# Fitting a minibinder to a Hint domain protein

Our starting design is a 79-residue minibinder that lays two helices across a Hedgehog/Intein (Hint) domain-containing protein from Acetobacter.

The target: MNIRPGAEIRRGLFTDPYVAPDLFTLRPIVGRELRGELIHRGEPVAEIDGPEILSFHQMADYGWLFLTCGGLEEDFPIATLLSEKFSVLDGAPFPVLPPIGMPNDIWRSGDAAISARFPVMGEEFELQVSPKSTGLLRRSTQWIHIRRILA

The starting binder: MTEEELLNEPSIRAVRAAAREKIASLTEEEQRYLMRYVDAFLRTKGLVPSPDDVAEHAFEQVLPLLDEVVEELEARRAQ

Modelled complex:
Amino acid sequence: MNIRPGAEIRRGLFTDPYVAPDLFTLRPIVGRELRGELIHRGEPVAEIDGPEILSFHQMADYGWLFLTCGGLEEDFPIATLLSEKFSVLDGAPFPVLPPIGMPNDIWRSGDAAISARFPVMGEEFELQVSPKSTGLLRRSTQWIHIRRILA
Amino acid sequence: MTEEELLNEPSIRAVRAAAREKIASLTEEEQRYLMRYVDAFLRTKGLVPSPDDVAEHAFEQVLPLLDEVVEELEARRAQ
Repeated sequence: MNIRPGAEIRRGLFTDPYVAPDLFTLRPIVGRELRGELIHRGEPVAEIDGPEILSFHQMADYGWLFLTCGGLEEDFPIATLLSEKFSVLDGAPFPVLPPIGMPNDIWRSGDAAISARFPVMGEEFELQVSPKSTGLLRRSTQWIHIRRILA
Repeated sequence: MTEEELLNEPSIRAVRAAAREKIASLTEEEQRYLMRYVDAFLRTKGLVPSPDDVAEHAFEQVLPLLDEVVEELEARRAQ
């Protein structure tokens, strides 16, 4: 699924071009090295996996998607979806095969979808946000759906 | 529920044991990486109401993925 460029949608590793790049920041939590306190307009609004933000994206009217990483480790990014009221709706790690590096491109590929490309093996993924009932008796909702794009 | 409490739940321990069994043929470095992935998956799904639901998510999504990942990594090593 391709991005439909409106006027001049810019691709980048970080935030969508029409969103202020400092709209969200992530502050490390003392004693919790892999977590961060999400700051929106100067106010703490949530705690998510971090502590480093790679990018954030508005996902249609579902809320905000955050891609984060653990800093200096060569580990996979983790996606976290927050509602517009900053409740955590879902999270998922990217299933990147080792060896990995940080993604070298992240772009919007739909109103509720982004894609990412990783440099070492050239892996590409699409992350789509939509509610799907899951689990036994359909009592759970999965919002984040990451698929690997194969050649 | 804390991550430590989650990881001690019987159903979560069963998922982690099954994951270790599936990846046992890989190198030690690959096994450490994949267990970090498994643990991240479990942690990110800990928002659901119970450890049994988290384990069911992992059973349905992560364990089959590990089969695919192992096949791919073994194919690369054979090259």

The binder's helix 3 runs over the target's Phe76 and its proline-rich stretch from Pro93 to Ile100, forming salt bridges with the target's Asp49, Asp75 and Asp90. Helix 4 reaches the target's Leu97, Met121, Thr134 to Leu136, and Gln142. Every structure and binding effect I describe is a computed estimate, and nothing has been measured.

## 1. A40Y

We begin in helix 3, where the binder's Ala40 rests against the target's Phe76 and Pro93. Here's what A40Y does: it sharply lowers predicted affinity. The tyrosine keeps both neighbors and adds the target's Glu74 and Ile78, but I suspect its ring is too bulky for the helix to sit comfortably. We keep alanine.

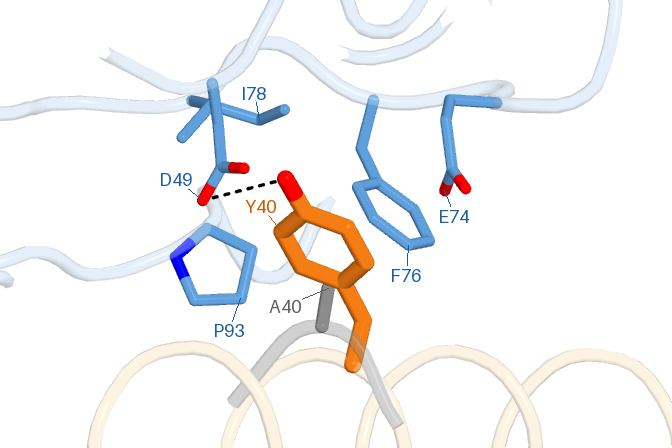
A40Y near the target's Phe76, Ile78 and Pro93, with the old side chain gray, the new one orange and target residues blue. These views use one predicted model apiece and draw its polar contacts as dashes; some don't hold up in repeat predictions, and the text doesn't count them.

## 2. Y33V and R76I

The binder's Tyr33 covers the target's Phe76, Pro98 and Ile100 and hydrogen-bonds to the Val96 backbone. The binder's Arg76 lies against the target's Met121, near the like-charged Arg148. For the target, this pair is predicted to be strongly unfavorable.

Isoleucine retains the Met121 contact, while valine loses Phe76 and the hydrogen bond. The missing ring is a plausible cause, though we can't separate the substitutions. Neither stays.

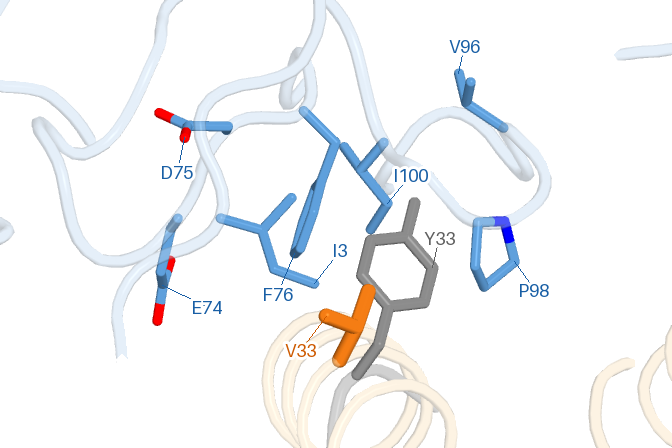
Y33V beside the target's Phe76, Val96, Pro98 and Ile100.

## 3. K45R

The binder's Lys45 makes a salt bridge with the target's Asp90 and a hydrogen bond to the Gly91 backbone. The way I read the prediction, K45R is a loss for binding. Arginine preserves the bridge and touches the target's Gln142, but drops the backbone bond. Its broad, flat tip may fit less well, so lysine stays.

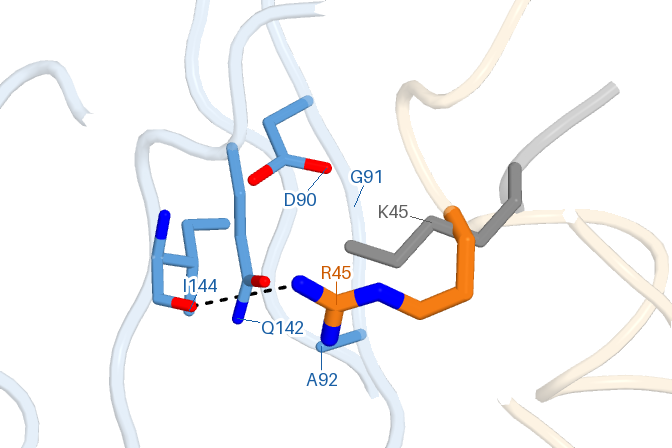
K45R with the target's Asp90, Gly91 and Gln142.

## 4. Y37W and F41Y

Next come two binder aromatics: Tyr37 lies on the target's Phe76 and Pro93 through Pro95, and Phe41 on Pro93. The computed verdict on this pair is essentially unchanged binding.

Both new rings keep those contacts, and tryptophan adds a hydrogen bond to the target's Phe94 backbone, while the binder's Gln61 loses its bond to the target's Gln142. Gains and losses may cancel. We continue with the starting design.

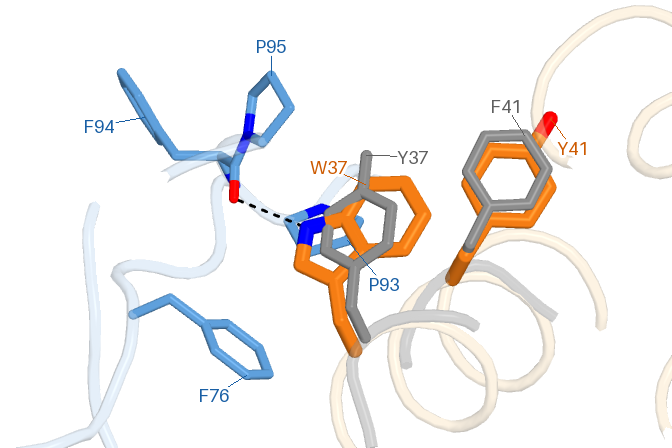
Y37W and F41Y over the target's Phe76, Pro93, Phe94 and Pro95.

## 5. L47Q

The binder's Leu47, late in helix 3, makes a hydrophobic contact with the target's Val88. Should L47Q be adopted, we expect the target to be held far more weakly. The variant has no reliable placement, so I can't describe new contacts. A polar amide is probably a poor partner for valine, and we keep leucine.

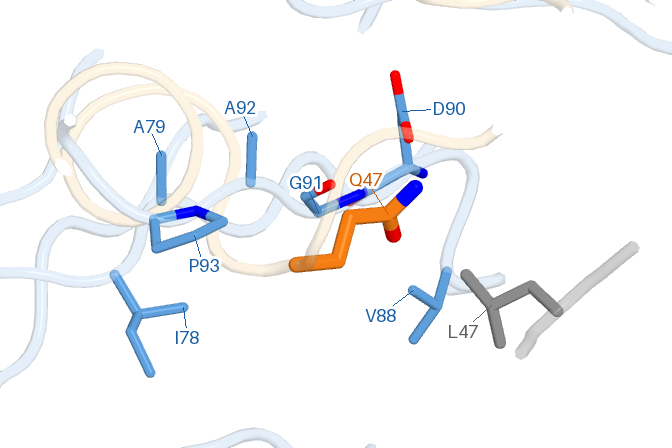
L47Q, laid onto the earlier design's pose, near the target's Ile78, Val88 and Pro93.

## 6. Y33I and T44F

We return to the binder's Tyr33, on the target's Phe76, Pro98 and Ile100, along with the binder's Thr44, which nestles against the target's Gly91 and Ala92 and hydrogen-bonds to the Gly91 backbone. With this pair, the binder is predicted to hold the target much more loosely.

How it would sit is uncertain. Both substitutions remove a hydroxyl, and phenylalanine may crowd the target's backbone, but either could be responsible. We take neither.

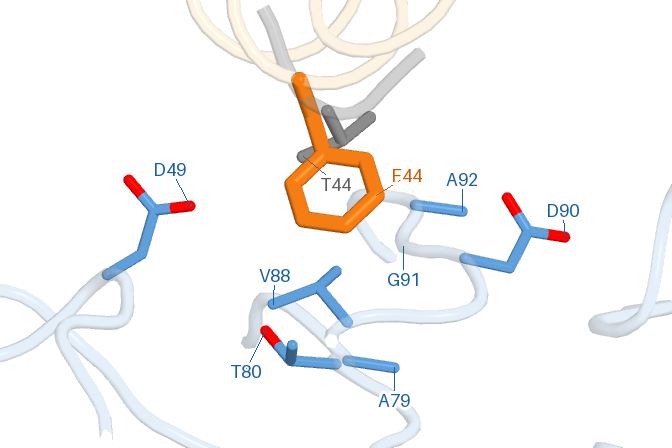
T44F near the target's Val88, Gly91 and Ala92.

## 7. Y33F and R76Q

Now the binder's Tyr33, bonded to the target's Val96 backbone, becomes phenylalanine, and its Arg76, against the target's Met121, becomes glutamine. Here's what that does: modelled affinity falls steeply.

The ring still covers the target's Phe76, Pro98 and Ile100 but cannot make the hydrogen bond, and glutamine only grazes Met121. Every substitution at 33 has removed that hydroxyl, which suggests it matters, although each came with a second change. Both original residues stay.

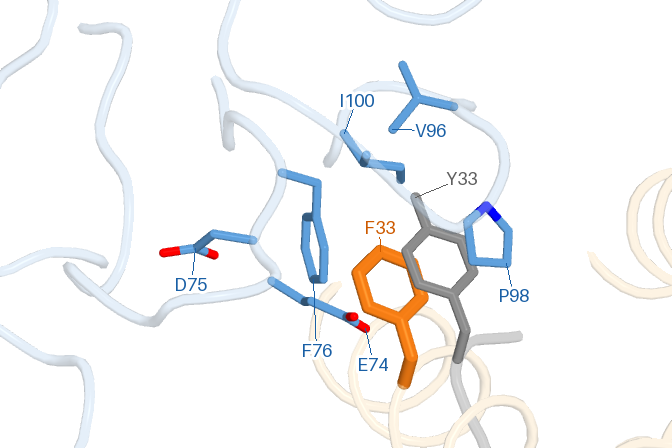
Y33F among the target's Phe76, Val96, Pro98 and Ile100.

## 8. D53Q

In helix 4, the binder's Asp53 just brushes the target's Ser140. D53Q comes out as unfavorable for predicted binding. Glutamine makes only glancing contact with the target's Arg139 and Ser140. That explains little, though a negative charge near Arg139 may be useful. Aspartate remains.

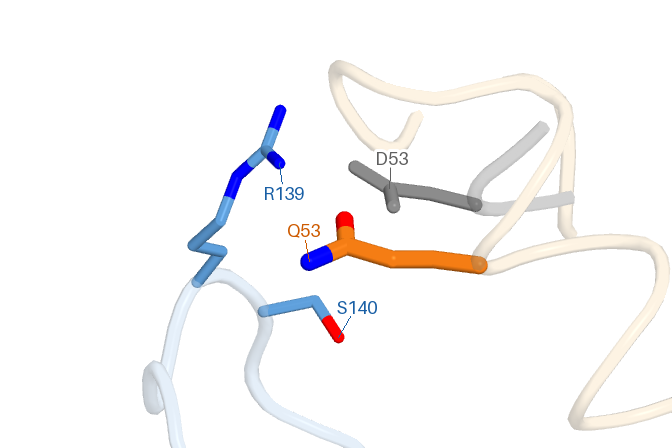
D53Q beside the target's Arg139 and Ser140.

## 9. G46A and V69A

The binder's Gly46, in helix 3, has no consistent contact with the target, while its Val69, in helix 4, touches the target's Leu97. The way I see it, this pair is a predicted gain for binding.

Ala46 also makes no lasting contact, Ala69 still meets Leu97, and the binder's Leu73 now reaches the target's Pro98. Alanine may steady helix 3 or let helix 4 settle closer; we can't assign the credit. Both substitutions go forward in the best design so far.

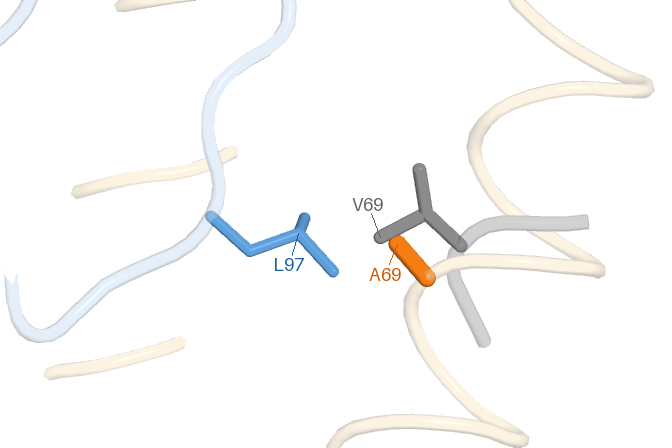
V69A next to the target's Leu97.

## 10. L34V

The binder's Leu34, in helix 3, only skims the target's Leu97. The computed verdict on L34V is reduced binding. Valine skims it too, but the binder's neighboring Tyr33 trades the target's Pro98 and Ile100 for other contacts, and its Tyr37 loses a hydrogen bond to the target's Pro93 backbone. Leucine may help position those rings, and we keep it.

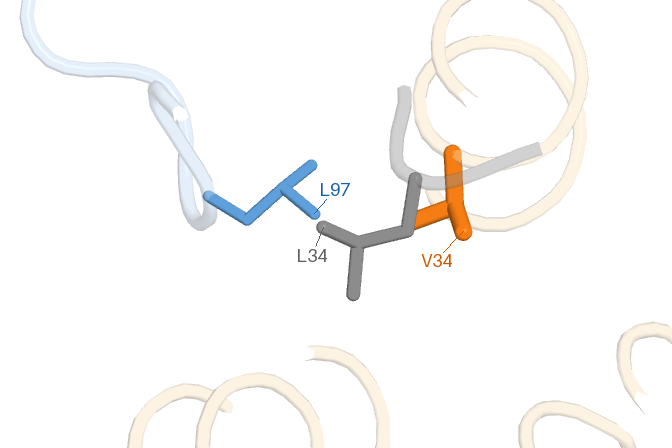
L34V near the target's Leu97.

## 11. P49Y

In the loop between helices 3 and 4, the binder's Pro49 lightly touches the target's Ser140. Should P49Y be adopted, the target is expected to be held more tightly.

Tyrosine lies against the target's Ser140 and Thr141 and hydrogen-bonds to the Thr141 backbone. The binder's Val48 also gains the target's Val88, though its Thr44 loses the bond to Gly91. Added reach or a freer loop could explain the gain. Tyr49 joins the best design so far.

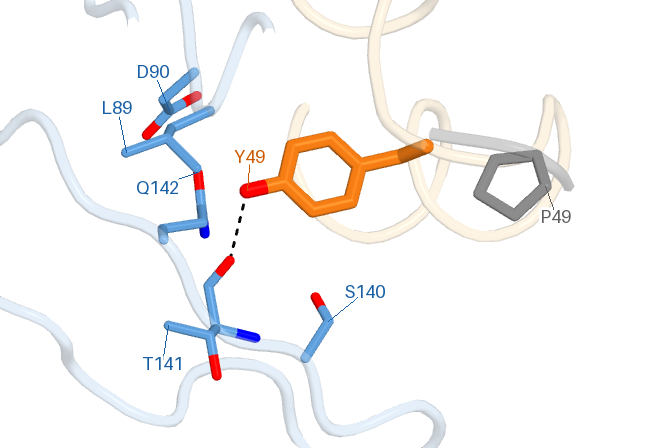
P49Y, with the old binder laid onto the new pose, beside the target's Ser140, Thr141 and Gln142.

## 12. R43P

The binder's Arg43 forms a salt bridge from helix 3 to the target's Asp49. With R43P, the modelled binder grips the target far more loosely. Proline has no stable contact with the target and tends to disrupt helices, so we probably pay in both charge and shape. Arginine stays.

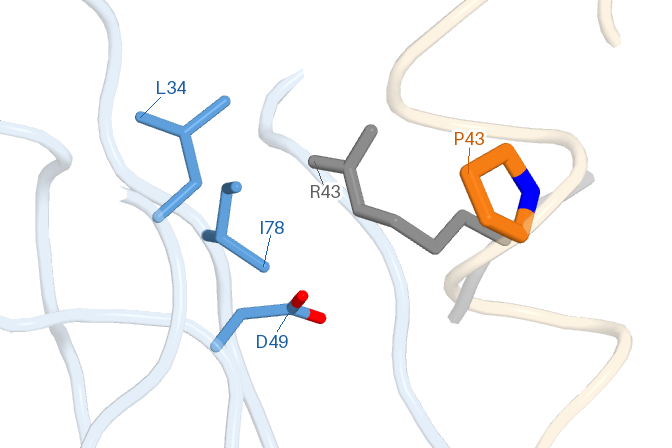
R43P near the target's Asp49 and Ile78.

## 13. R36A

In the best design so far, the binder's Arg36 leans on the target's Phe76. Here's what R36A does: it leaves predicted affinity about the same. Alanine still touches Phe76, suggesting that the long, charged side chain adds little here. With nothing gained, we retain arginine.

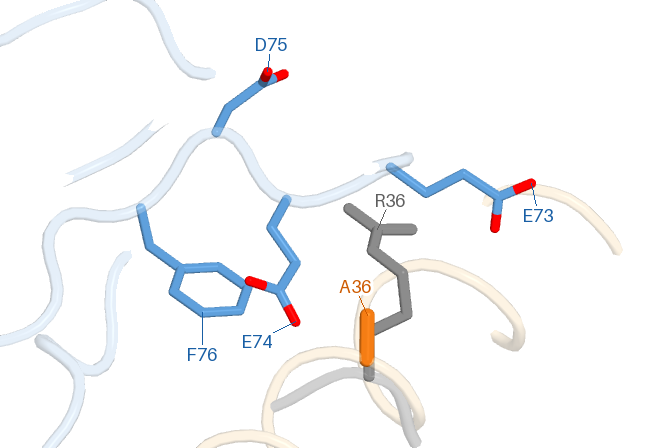
R36A beside the target's Asp75 and Phe76.

## 14. K45S

The binder's Lys45 now engages the target's Asp90, Gly91 and Gln142. K45S is computed to be unfavorable for binding. Serine loses the salt bridge and both hydrogen bonds, scarcely reaching Gly91. Since arginine also fell short, I infer that this site wants both lysine's charge and its shape. We keep it.

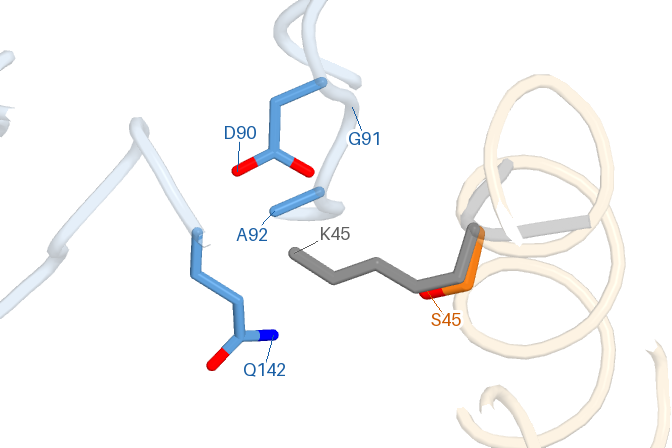
K45S with the target's Asp90, Gly91 and Gln142.

## 15. A40E

We revisit the binder's Ala40, tucked against the target's Phe76 and Pro93. As I see it, A40E is a predicted loss for binding. Glutamate touches the target's Phe76 and Ile78, gives up Pro93 and brings negative charge near the target's Asp49. Repulsion may contribute, but together with the tyrosine result, this points to limited room. Alanine stays.

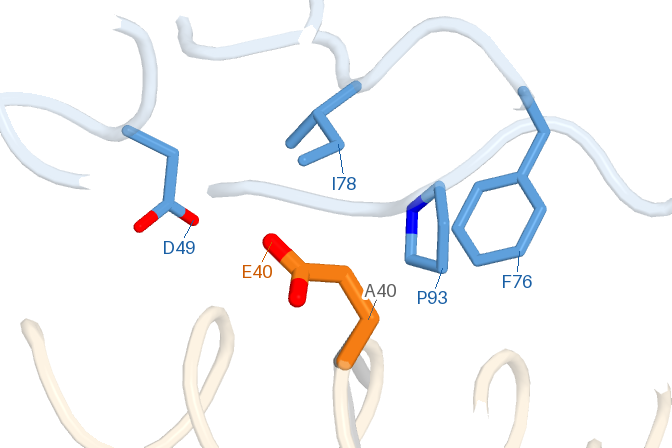
A40E among the target's Asp49, Phe76, Ile78 and Pro93.

## 16. Y49M

The binder's Tyr49 rests on the target's Ser140 and Thr141, bonding to the Thr141 backbone. The computed verdict on Y49M is improved binding.

Methionine only brushes the target's Ser140 through Gln142, so its own contacts don't explain this. Elsewhere, the binder's Thr44 regains its bond to the target's Gly91, and its His57 switches from the target's Ser140 and Gln142 to Thr134. Perhaps replacing proline frees the loop, and methionine lets it settle better than tyrosine does. We keep Met49.

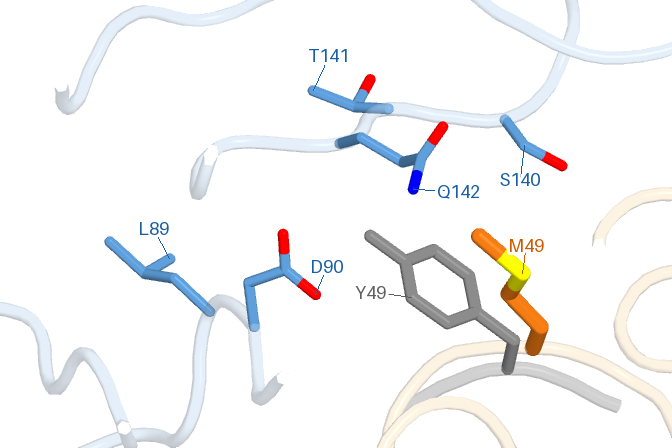
Y49M near the target's Ser140, Thr141 and Gln142.

## What the target wants

The best design overall carries G46A, V69A and P49M. It is predicted to bind far better than the start, with a confidently modelled interface.

Its sequence: MTEEELLNEPSIRAVRAAAREKIASLTEEEQRYLMRYVDAFLRTKALVMSPDDVAEHAFEQVLPLLDEAVEELEARRAQ

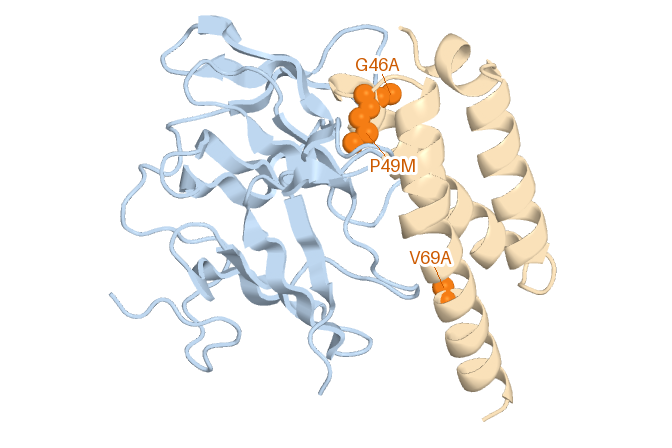
The final complex, with the target pale blue, the binder pale orange and side chains that differ from the start as orange spheres.

The predictions favor an interface carried by the binder's helix 3. They favor aromatics at 33, 37 and 41 over the target's Phe76 and prolines, probably with tyrosine at 33 to bond to the Val96 backbone. The binder's small Ala40 allows a close approach, Thr44 meets the target's Gly91, and hydrophobic Leu47 covers the target's Val88. The binder's Arg43 and Lys45 pair with the target's Asp49 and Asp90, and in the final model its Asp53 pairs with the target's Arg139.

Around that core, the predictions favor the binder keeping Leu34, taking alanines at 46 and 69 together, and placing flexible methionine at 49, while 36 tolerates alanine. They argue against bulk or negative charge at 40, proline at 43, arginine or serine at 45, and glutamine at 47 or 53.